A protein surface that mixes oily side chains with charged ones poses a double problem: a binder must cover the nonpolar patches closely, while leaving each nearby charge either a partner or access to water. Here the surface belonged to a LuxR family transcriptional regulator from Desulfocurvibacter africanus, and the binder was a helical miniprotein of 91 residues.

Target sequence: MRASIQIFSRNMIQNEMLAASISSATGLSCECIDVLPPAQGRAEIGQRMMLIDWQQLDGDSRWDALGDVLGDPMQTMDTILFNVPTGLDIERQALDRGVRGIFRQNQPLKLLMRGITAVLEGELWYSRRAISERLRQNQLTQASPKAASAGKEMLSAREREVLLLIAQGLSNDEVGDKLCISLSTVKKHLCNIYAKLKISNRIQAAFWAVQNLKN

Starting binder: PSLRDQIAEVDKEGEKQTRKLLSQIKDPALREESRNAVQDNYDSIFPPAEGEDPDKLSDAELRLALKYKKMFYKVVARYLRRAIKADKEAQ

In silico complex, binder last:
């Protein structure tokens, strides 16, 4: 089966250092890959994170090679970019695509490990300015802060059931089995949930459920 | 010896080991490629002039730095031994 954490890069020394460091810091299995899987179906239950070496993407089509992480509601794995050139302004674009954080090429390893741990715990890893701008934008695109707190009232009964099971850690297949609905129906519910809650991935949905859907 | 002394010793012994392993690669192109890969990764992982004052690092930070330096030279040694093996097989 696939390791919990995957590193897409062809720099052997960097890869071995990262894999060893991540395994030591987190206890999670880590493997290196040299072919980036299609964004659709890229993650399975048990896969937590994909680290993508920005320098190893095709320079003219880097965003195309990365895919649209935000547009795939089935993706449960956090995506991080690393080796981003110092001064390259891509945080907004990465955030818009559902990337959880970026690490620049001039940052020490201890900072990278701290950031990886933070993302595994559900945090974003971006500059304070980038996060502040995203939060301000979300407030402007929502009618009011009250709309975010009213999100659970906007969910259908079925959508609430799906979200609660996601919060318990069930896979999409397991949710379908539990609710006696098809996998495609589960995916449709997840897309609707993500749109209604203004969230971008499964981990965000699980944290929202824990914070907002008390038993 | 202090944690700073231990870190300096790890760099000193690691650099010595790296030079010794590089000298065992007979193909000059492979040797230079390997030397550059080691140096580029060292500079990336342990950047000089990070903006933090190294004299103000806590003991916990120094222990972590020591851990990563030891790990780096183990990884480099493994990488270079693979390059030496590939060099011999290509002859």
């Amino acid at each position: 089966m696939r390791a919990s954490i995957q590193i897409f890069s062809r720099n052997m020394i960097q890869n071995e250092m990262l894999a060893a460091s991540i395994s030591s810091a987190t206890g999670l299995s880590c493997e290196c890959i040299d072919v980036l899987p299609p964004a659709q179906g890229r993650a399975e239950i048990g896969q937590r994170m994909m680290l993508i070496d920005w320098q190893q993407l095709d320079g003219d089509s880097r965003w195309d090679a990365l895919g649209d992480v935000l547009g795939d509601p089935m993706q449960t794995m956090d995506t991080i970019l690393f080796n981003v050139p110092t001064g390259l302004d891509i945080e907004r674009q990465a955030l818009d695509r559902g990337v959880r954080g970026i690490f620049r090429q001039n940052q020490p390893l201890k900072l990278l490990m701290r950031g990886i741990t933070a993302v595994l715990e559900g945090e974003l890893w971006y500059s304070r300015r980038a996060i502040s701008e995203r939060l301000r934008q979300n407030q402007l695109t929502q009618a009011s802060p009250k709309a975010a707190s009213a999100g659970k009232e906007m969910l259908s009964a079925r959508e609430r059931e799906v979200l609660l099971l996601i919060a318990q850690g069930l896979s999409n297949d397991e949710v379908g089995d539990k609710l006696c609905i098809s996998l495609s129906t589960v995916k449709k519910h997840l897309c609707n949930i993500y749109a209604k809650l203004k969230i971008s991935n499964r981990i965000q949905a699980a944290f929202w459920a824990v914070q907002n859907l008390k038993n | 010896p202090s944690l700073r002394d231990q870190i300096a010793e790890v760099d000193k012994e690691g650099e010595k080991q790296t030079r010794k392993l590089l000298s065992q690669i007979k193909d000059p192109a492979l040797r230079e490629e390997s030397r550059n890969a080691v140096q580029d990764n060292y500079d990336s992982i342990f950047p000089p002039a990070e903006g933090e004052d190294p004299d103000k690092l806590s003991d916990a930070e120094l222990r972590l730095a020591l851990k990563y330096k030891k790990m780096f030279y183990k990884v480099v040694a493994r990488y270079l031994r693979r390059a030496i093996k590939a060099d011999k097989e290509a002859q």

Nothing was measured in a laboratory; every structure and outcome was computed. Each step introduced mutations into the best design so far, called the parent, and was compared with it. Mutations always refer to the binder. The starting design could not be placed on the target with confidence.

The first step, p.Glu50Ala/p.Glu52Ser/p.Lys67Arg, removed two acidic side chains from a loop and exchanged one base for another in helix 3. None of the old residues had assignable contacts. The variant was a poorer predicted binder and was dropped. Its placement was also uncertain, so no structural explanation could be offered.

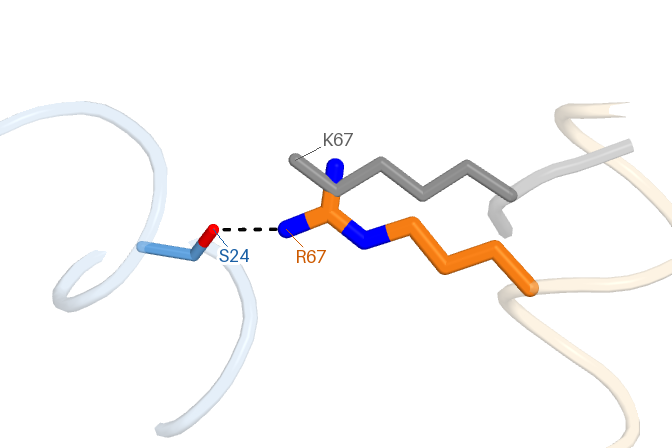
The p.Lys67Arg site with target Ser24, showing the old side chain in gray, the new one in orange and the target in blue. Each close-up shows one of several predicted models, with close polar atoms joined by dashes; the description keeps to bonds found in a majority of the models.

Next, p.Glu61Leu/p.Arg78Met replaced two charged residues of helix 3, neither with known partners, by nonpolar ones. This was predicted to weaken binding. There was still no reliable binding arrangement to interpret, and the starting design remained the parent.

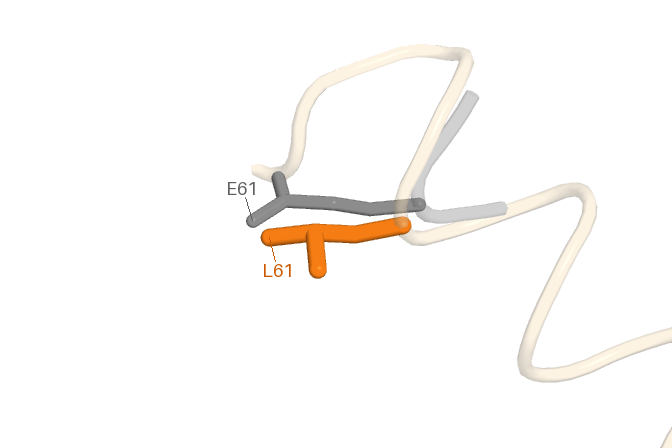
The p.Glu61Leu site, with the old binder laid onto the new pose and no target residue near enough to draw.

The mutation p.Ile45Leu exchanged one isomer for another in helix 2, where the contacts of isoleucine were likewise undefined. The result was a better predicted binder and became the parent. A credible complex now appeared, with Leu45 resting against target Met17 and forming a main-chain hydrogen bond with target Leu109. Leucine branches one carbon farther from the backbone than isoleucine, and that shape probably suited the close approach of the two chains.

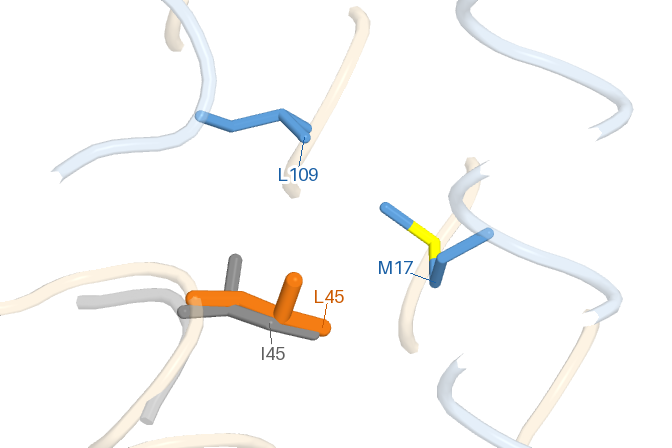
The p.Ile45Leu site with target Met17 and Leu109.

In helix 3, p.Met71Trp/p.Arg78Asn altered two interface residues. Met71 had lain across target Met17, Ala20 and Ser21, and Arg78 had formed a salt bridge with target Glu16. Predicted binding fell sharply, and the parent was kept. The variant had no dependable position on the target. A rigid indole may have been too bulky for a space filled by flexible methionine, although this step could not separate that effect from the loss of arginine.

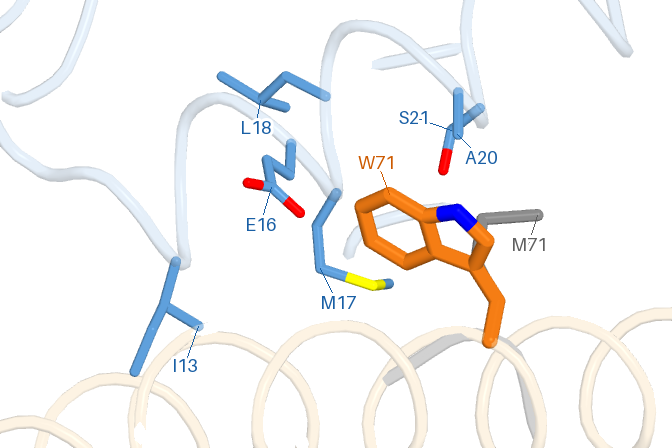
The p.Met71Trp variant laid onto the parent's pose, with target Ile13, Glu16, Met17, Leu18, Ala20 and Ser21.

With p.Tyr42Lys/p.Leu45Phe/p.Asp59Glu, an aromatic ring replaced the leucine that touched target Met17; Tyr42 and Asp59 had no lasting target partners. This combination was a poorer predicted binder and was set aside. Phe45 kept the main-chain hydrogen bond but lay against target Gln14, Pro108 and Leu109 instead of Met17, while binder Pro47 lost its contact with target Pro108. Lys42 and Glu59 found no partners. The larger ring may have shifted the local packing, though it was not tested alone.

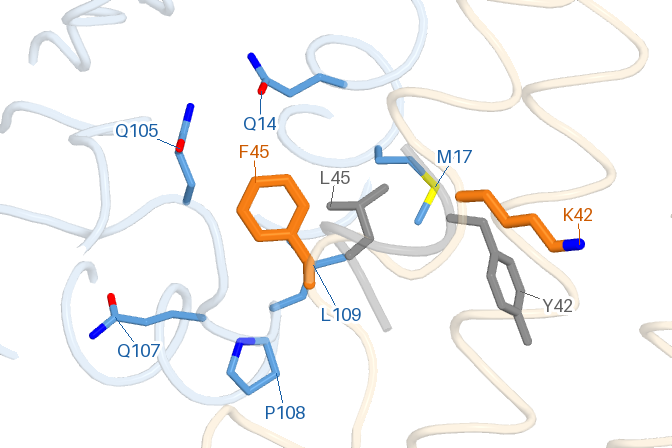
The p.Leu45Phe and p.Tyr42Lys sites with target Gln14, Met17, Gln105, Gln107, Pro108 and Leu109.

The pair p.Glu52Ile/p.Leu57His changed the binder loop facing target Lys110, which Glu52 had held in a salt bridge and Leu57 had only grazed. Binding was predicted to weaken, so the parent stood. Neither new residue engaged the target consistently. Losing the carboxylate was the likeliest cause, since isoleucine cannot balance the charge of a lysine.

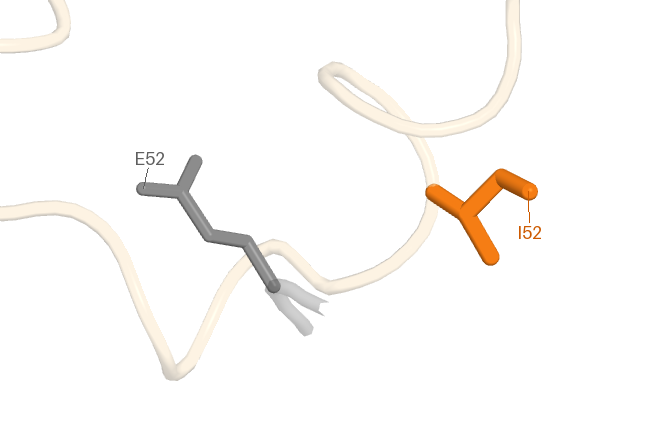
The p.Glu52Ile site, with the old binder laid onto the new pose and no target residue within drawing range.

Then came p.Pro47Ala/p.Lys69Tyr. Pro47, in the loop, had leaned on target Gln107 and Pro108, whereas Lys69 in helix 3 had no regular contact. The pair was predicted to strengthen binding, and both mutations were carried forward. Ala47 merely brushed target Pro108 and Tyr69 had no stable partner, but their surroundings changed. Binder Ser44 now met target Asn106 and hydrogen-bonded to the backbone of Gln107, and binder Leu45 gained packing against target Leu109. Removing the proline ring may have let the end of helix 2 settle closer, although a contribution from Tyr69 could not be excluded.

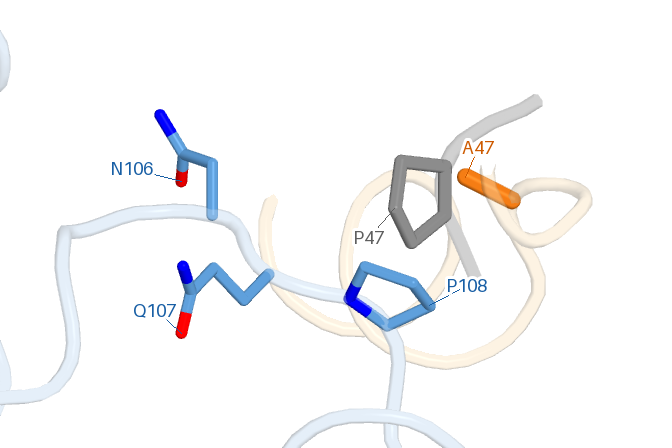
The p.Pro47Ala site with target Asn106, Gln107 and Pro108.

A charge reversal in helix 1, p.Glu13Lys, affected a residue with no persistent target contact. Predicted binding was essentially unchanged, and the mutation was not retained. The lysine was equally unengaged, suggesting that charge mattered little at this position away from the interface.

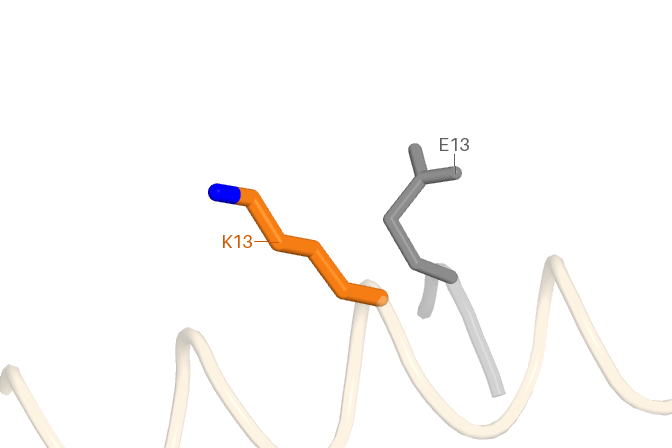
The p.Glu13Lys site, with no target residue close enough to show.

The step p.Leu45Tyr/p.Arg82Glu involved both helix 2 and helix 3. Leu45 had nestled against target Met17 and Leu109, while Arg82 had covered target Met12 and paired with Glu16. The variant was a far poorer predicted binder and was discarded. It could no longer be positioned reliably. Tyrosine may have crowded the leucine site, and a glutamate facing target Glu16 would turn attraction into repulsion; either could have been responsible.

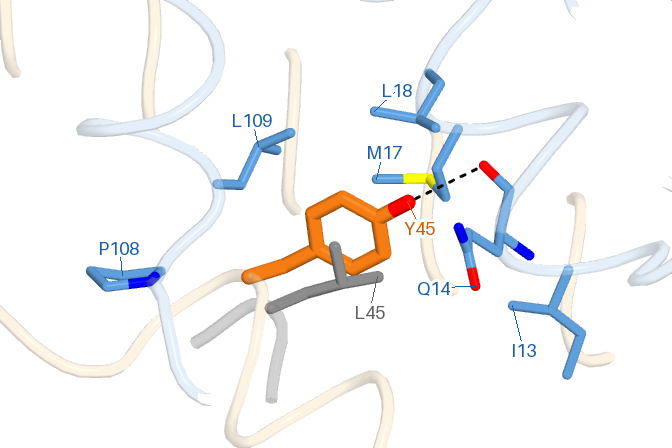
The p.Leu45Tyr site with target Ile13, Gln14, Met17, Leu18, Pro108 and Leu109.

In p.Ala37Leu/p.Glu52Arg/p.Tyr79Asp, the outgoing residues were an alanine in helix 2 that skimmed target Ile13, the glutamate paired with target Lys110, and a tyrosine in helix 3 lying on target Met12 and Ile13. Together the mutations were predicted to weaken binding greatly, and none was kept. No convincing complex emerged. Arginine would face a like charge and aspartate would put a carboxylate on a nonpolar patch, but the blame could not be divided among the three changes.

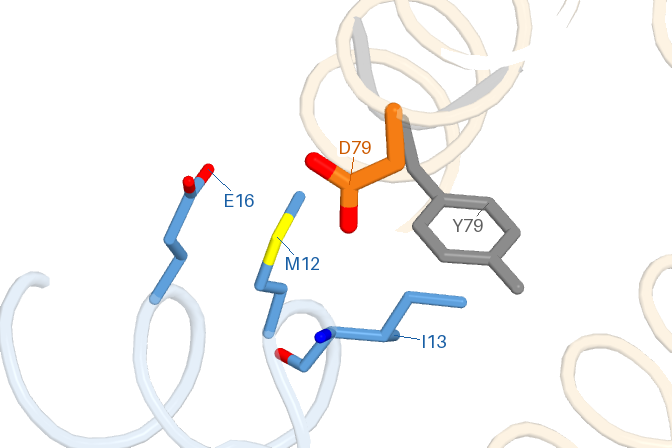
The p.Tyr79Asp variant laid onto the parent's pose, with target Met12, Ile13 and Glu16.

The mutations p.Leu45Ile/p.Leu57Phe/p.Phe72Leu all exchanged one hydrophobic residue for another. Leu45 had touched target Met17 and Leu109, Leu57 had just reached target Lys110, and Phe72 in helix 3 had pressed on target Ile13 and Met17. A much poorer predicted binder resulted, leaving the parent in place. The binding arrangement became uncertain, as it had been when isoleucine last occupied position 45. Shape apparently mattered as well as hydrophobicity, and the smaller residue at 72 may have added to the loss.

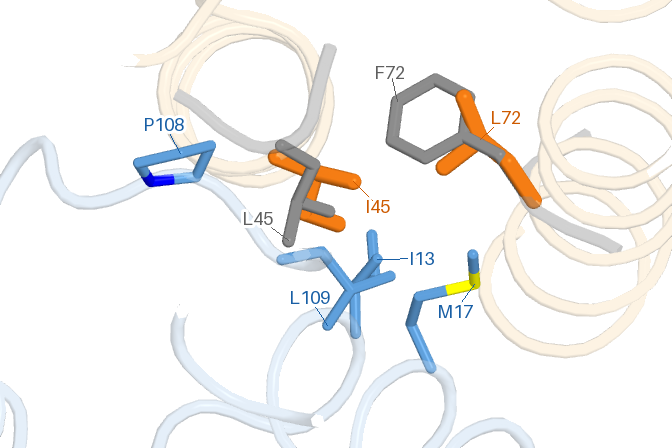
The p.Leu45Ile and p.Phe72Leu sites with target Ile13, Met17, Pro108 and Leu109.

The single mutation p.Tyr79Lys replaced the ring that covered target Met12 and Ile13. It was predicted to weaken binding severely and was rejected. No trustworthy placement remained. Variants with either sign of charge at position 79 had now fared badly, which suggested that this patch called for a broad, uncharged face.

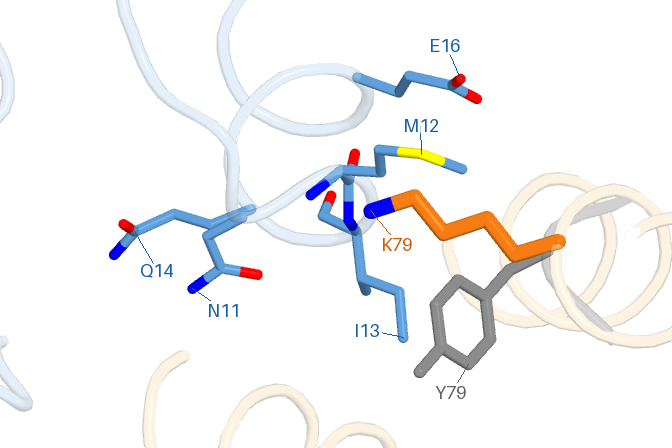
The p.Tyr79Lys variant laid onto the parent's pose, with target Asn11, Met12, Ile13, Gln14 and Glu16.

Next, p.Leu45His/p.Val75Ala changed the leucine beside target Met17 and Leu109, along with a valine in helix 3 that sat against target Ile13 and Glu16. This variant was a markedly poorer predicted binder and went no further. Its contacts could not be assigned with confidence. Histidine would bring a polar ring into an oily site and alanine could leave a cavity, so both were plausible causes.

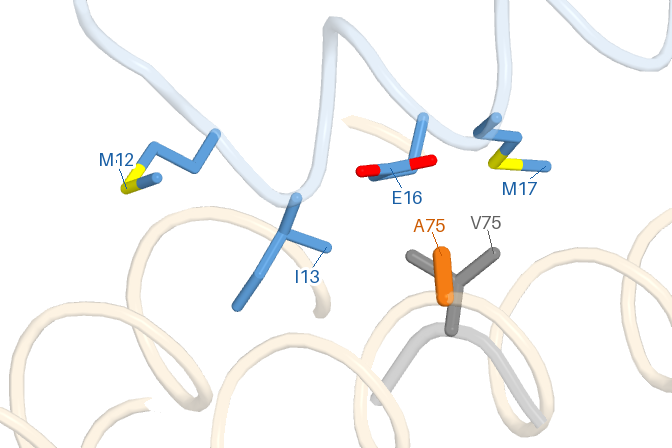
The p.Val75Ala site with target Met12, Ile13, Glu16 and Met17.

The mutation p.Arg78Asn returned by itself, replacing an arginine salt-bridged to target Glu16. Predicted binding stayed about level, and the parent was retained. Asn78 made no lasting contact, so the bridge seemed dispensable, perhaps because binder Arg82 could also pair with Glu16. This pointed to tryptophan as the main problem in p.Met71Trp/p.Arg78Asn, although that step had used an earlier parent.

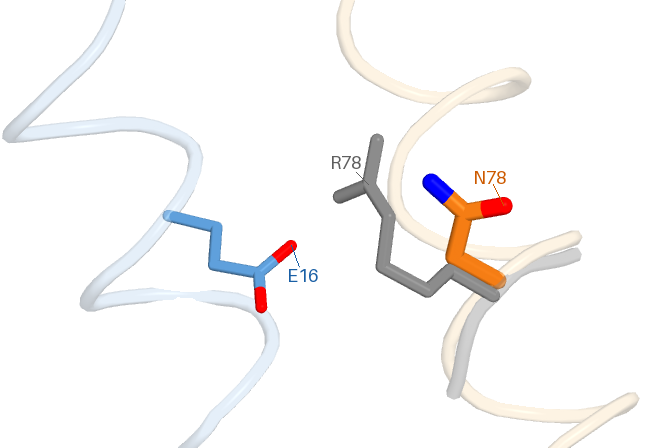
The p.Arg78Asn site with target Glu16.

The step p.Ala8Lys/p.Ala49Leu/p.Ala65Gln lengthened three alanines. Ala49, in the loop, had made glancing contact with target Pro108, while Ala8 in helix 1 and Ala65 in helix 3 had no steady partners. The variant was a far better predicted binder and became the parent. Leu49 spread across target Pro108, Lys110 and Leu111, whereas Lys8 and Gln65 remained unengaged. The gain came despite the loss of the hydrogen bond from binder Ser44 to target Gln107. Leucine probably helped by covering nonpolar surface beyond alanine's reach, though no variant isolated it.

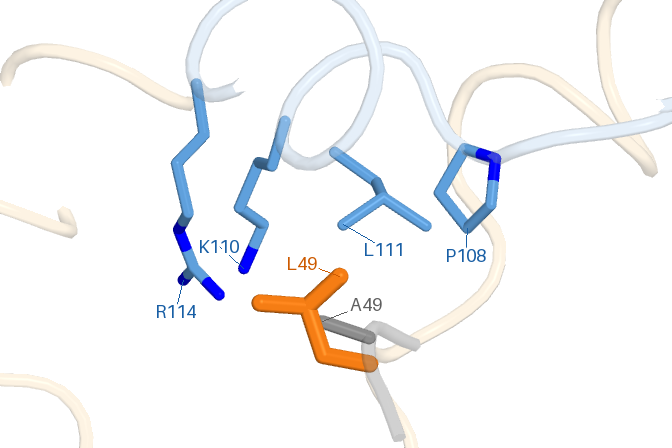
The p.Ala49Leu site with target Pro108, Lys110, Leu111 and Arg114.

The mutation p.Tyr68Lys replaced a ring in helix 3 that had rested on target Leu109. Binding was predicted to become much weaker, and tyrosine was kept. The variant lacked a well-defined position on the target. Lysine presumably covered the leucine poorly, and its charge may have been unwelcome near target Lys110.

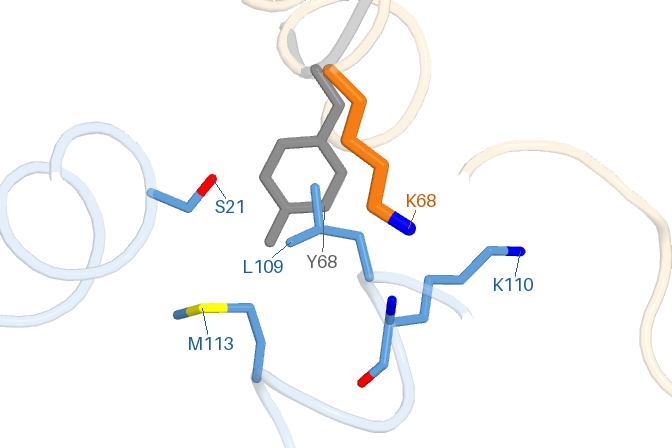
The p.Tyr68Lys variant laid onto the parent's pose, with target Ser21, Leu109, Lys110 and Met113.

The best design overall therefore carried p.Ala8Lys/p.Ile45Leu/p.Pro47Ala/p.Ala49Leu/p.Ala65Gln/p.Lys69Tyr. It was a far better predicted binder than the start, with a confidently modelled interface.

Final binder: PSLRDQIKEVDKEGEKQTRKLLSQIKDPALREESRNAVQDNYDSLFAPLEGEDPDKLSDAELRLQLKYYKMFYKVVARYLRRAIKADKEAQ

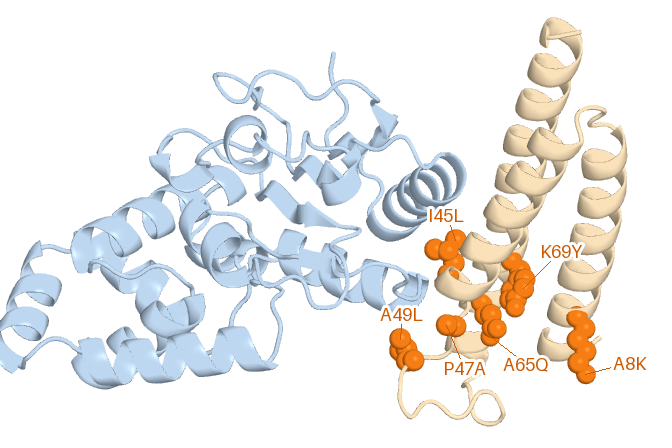
The final complex, with the target in pale blue, the binder in pale orange and the side chains that differ from the start as orange spheres.

The predictions favored close nonpolar coverage of two neighboring regions of the target. On the helix bearing target Met12, Ile13, Met17 and Ala20, the binder supplied flexible Met71, compact Val75 and aromatic Phe72 and Tyr79. Around target Pro108, Leu109 and Leu111, it supplied Tyr68 and Leu49. Binder Leu45 linked the two regions and hydrogen-bonded through its backbone to target Leu109. The clearest evidence, from single mutations, supported leucine at 45 and tyrosine over lysine at 68 and 79.

Around this core, the models favored an acid at binder position 52 for target Lys110 and a base at 82 for target Glu16, although neither was tested alone, and Arg78 appeared optional. Binder Asn41, Ser44 and Lys67 added contacts with target Ile13, Asn106 and Ser24, respectively, whose individual value was not established. The features to avoid, by these predictions, were charges on the nonpolar patches and isoleucine at 45. With less certainty, the same held for rings at 45, tryptophan at 71, smaller side chains at 72 or 75, and like charges facing target Glu16 or Lys110.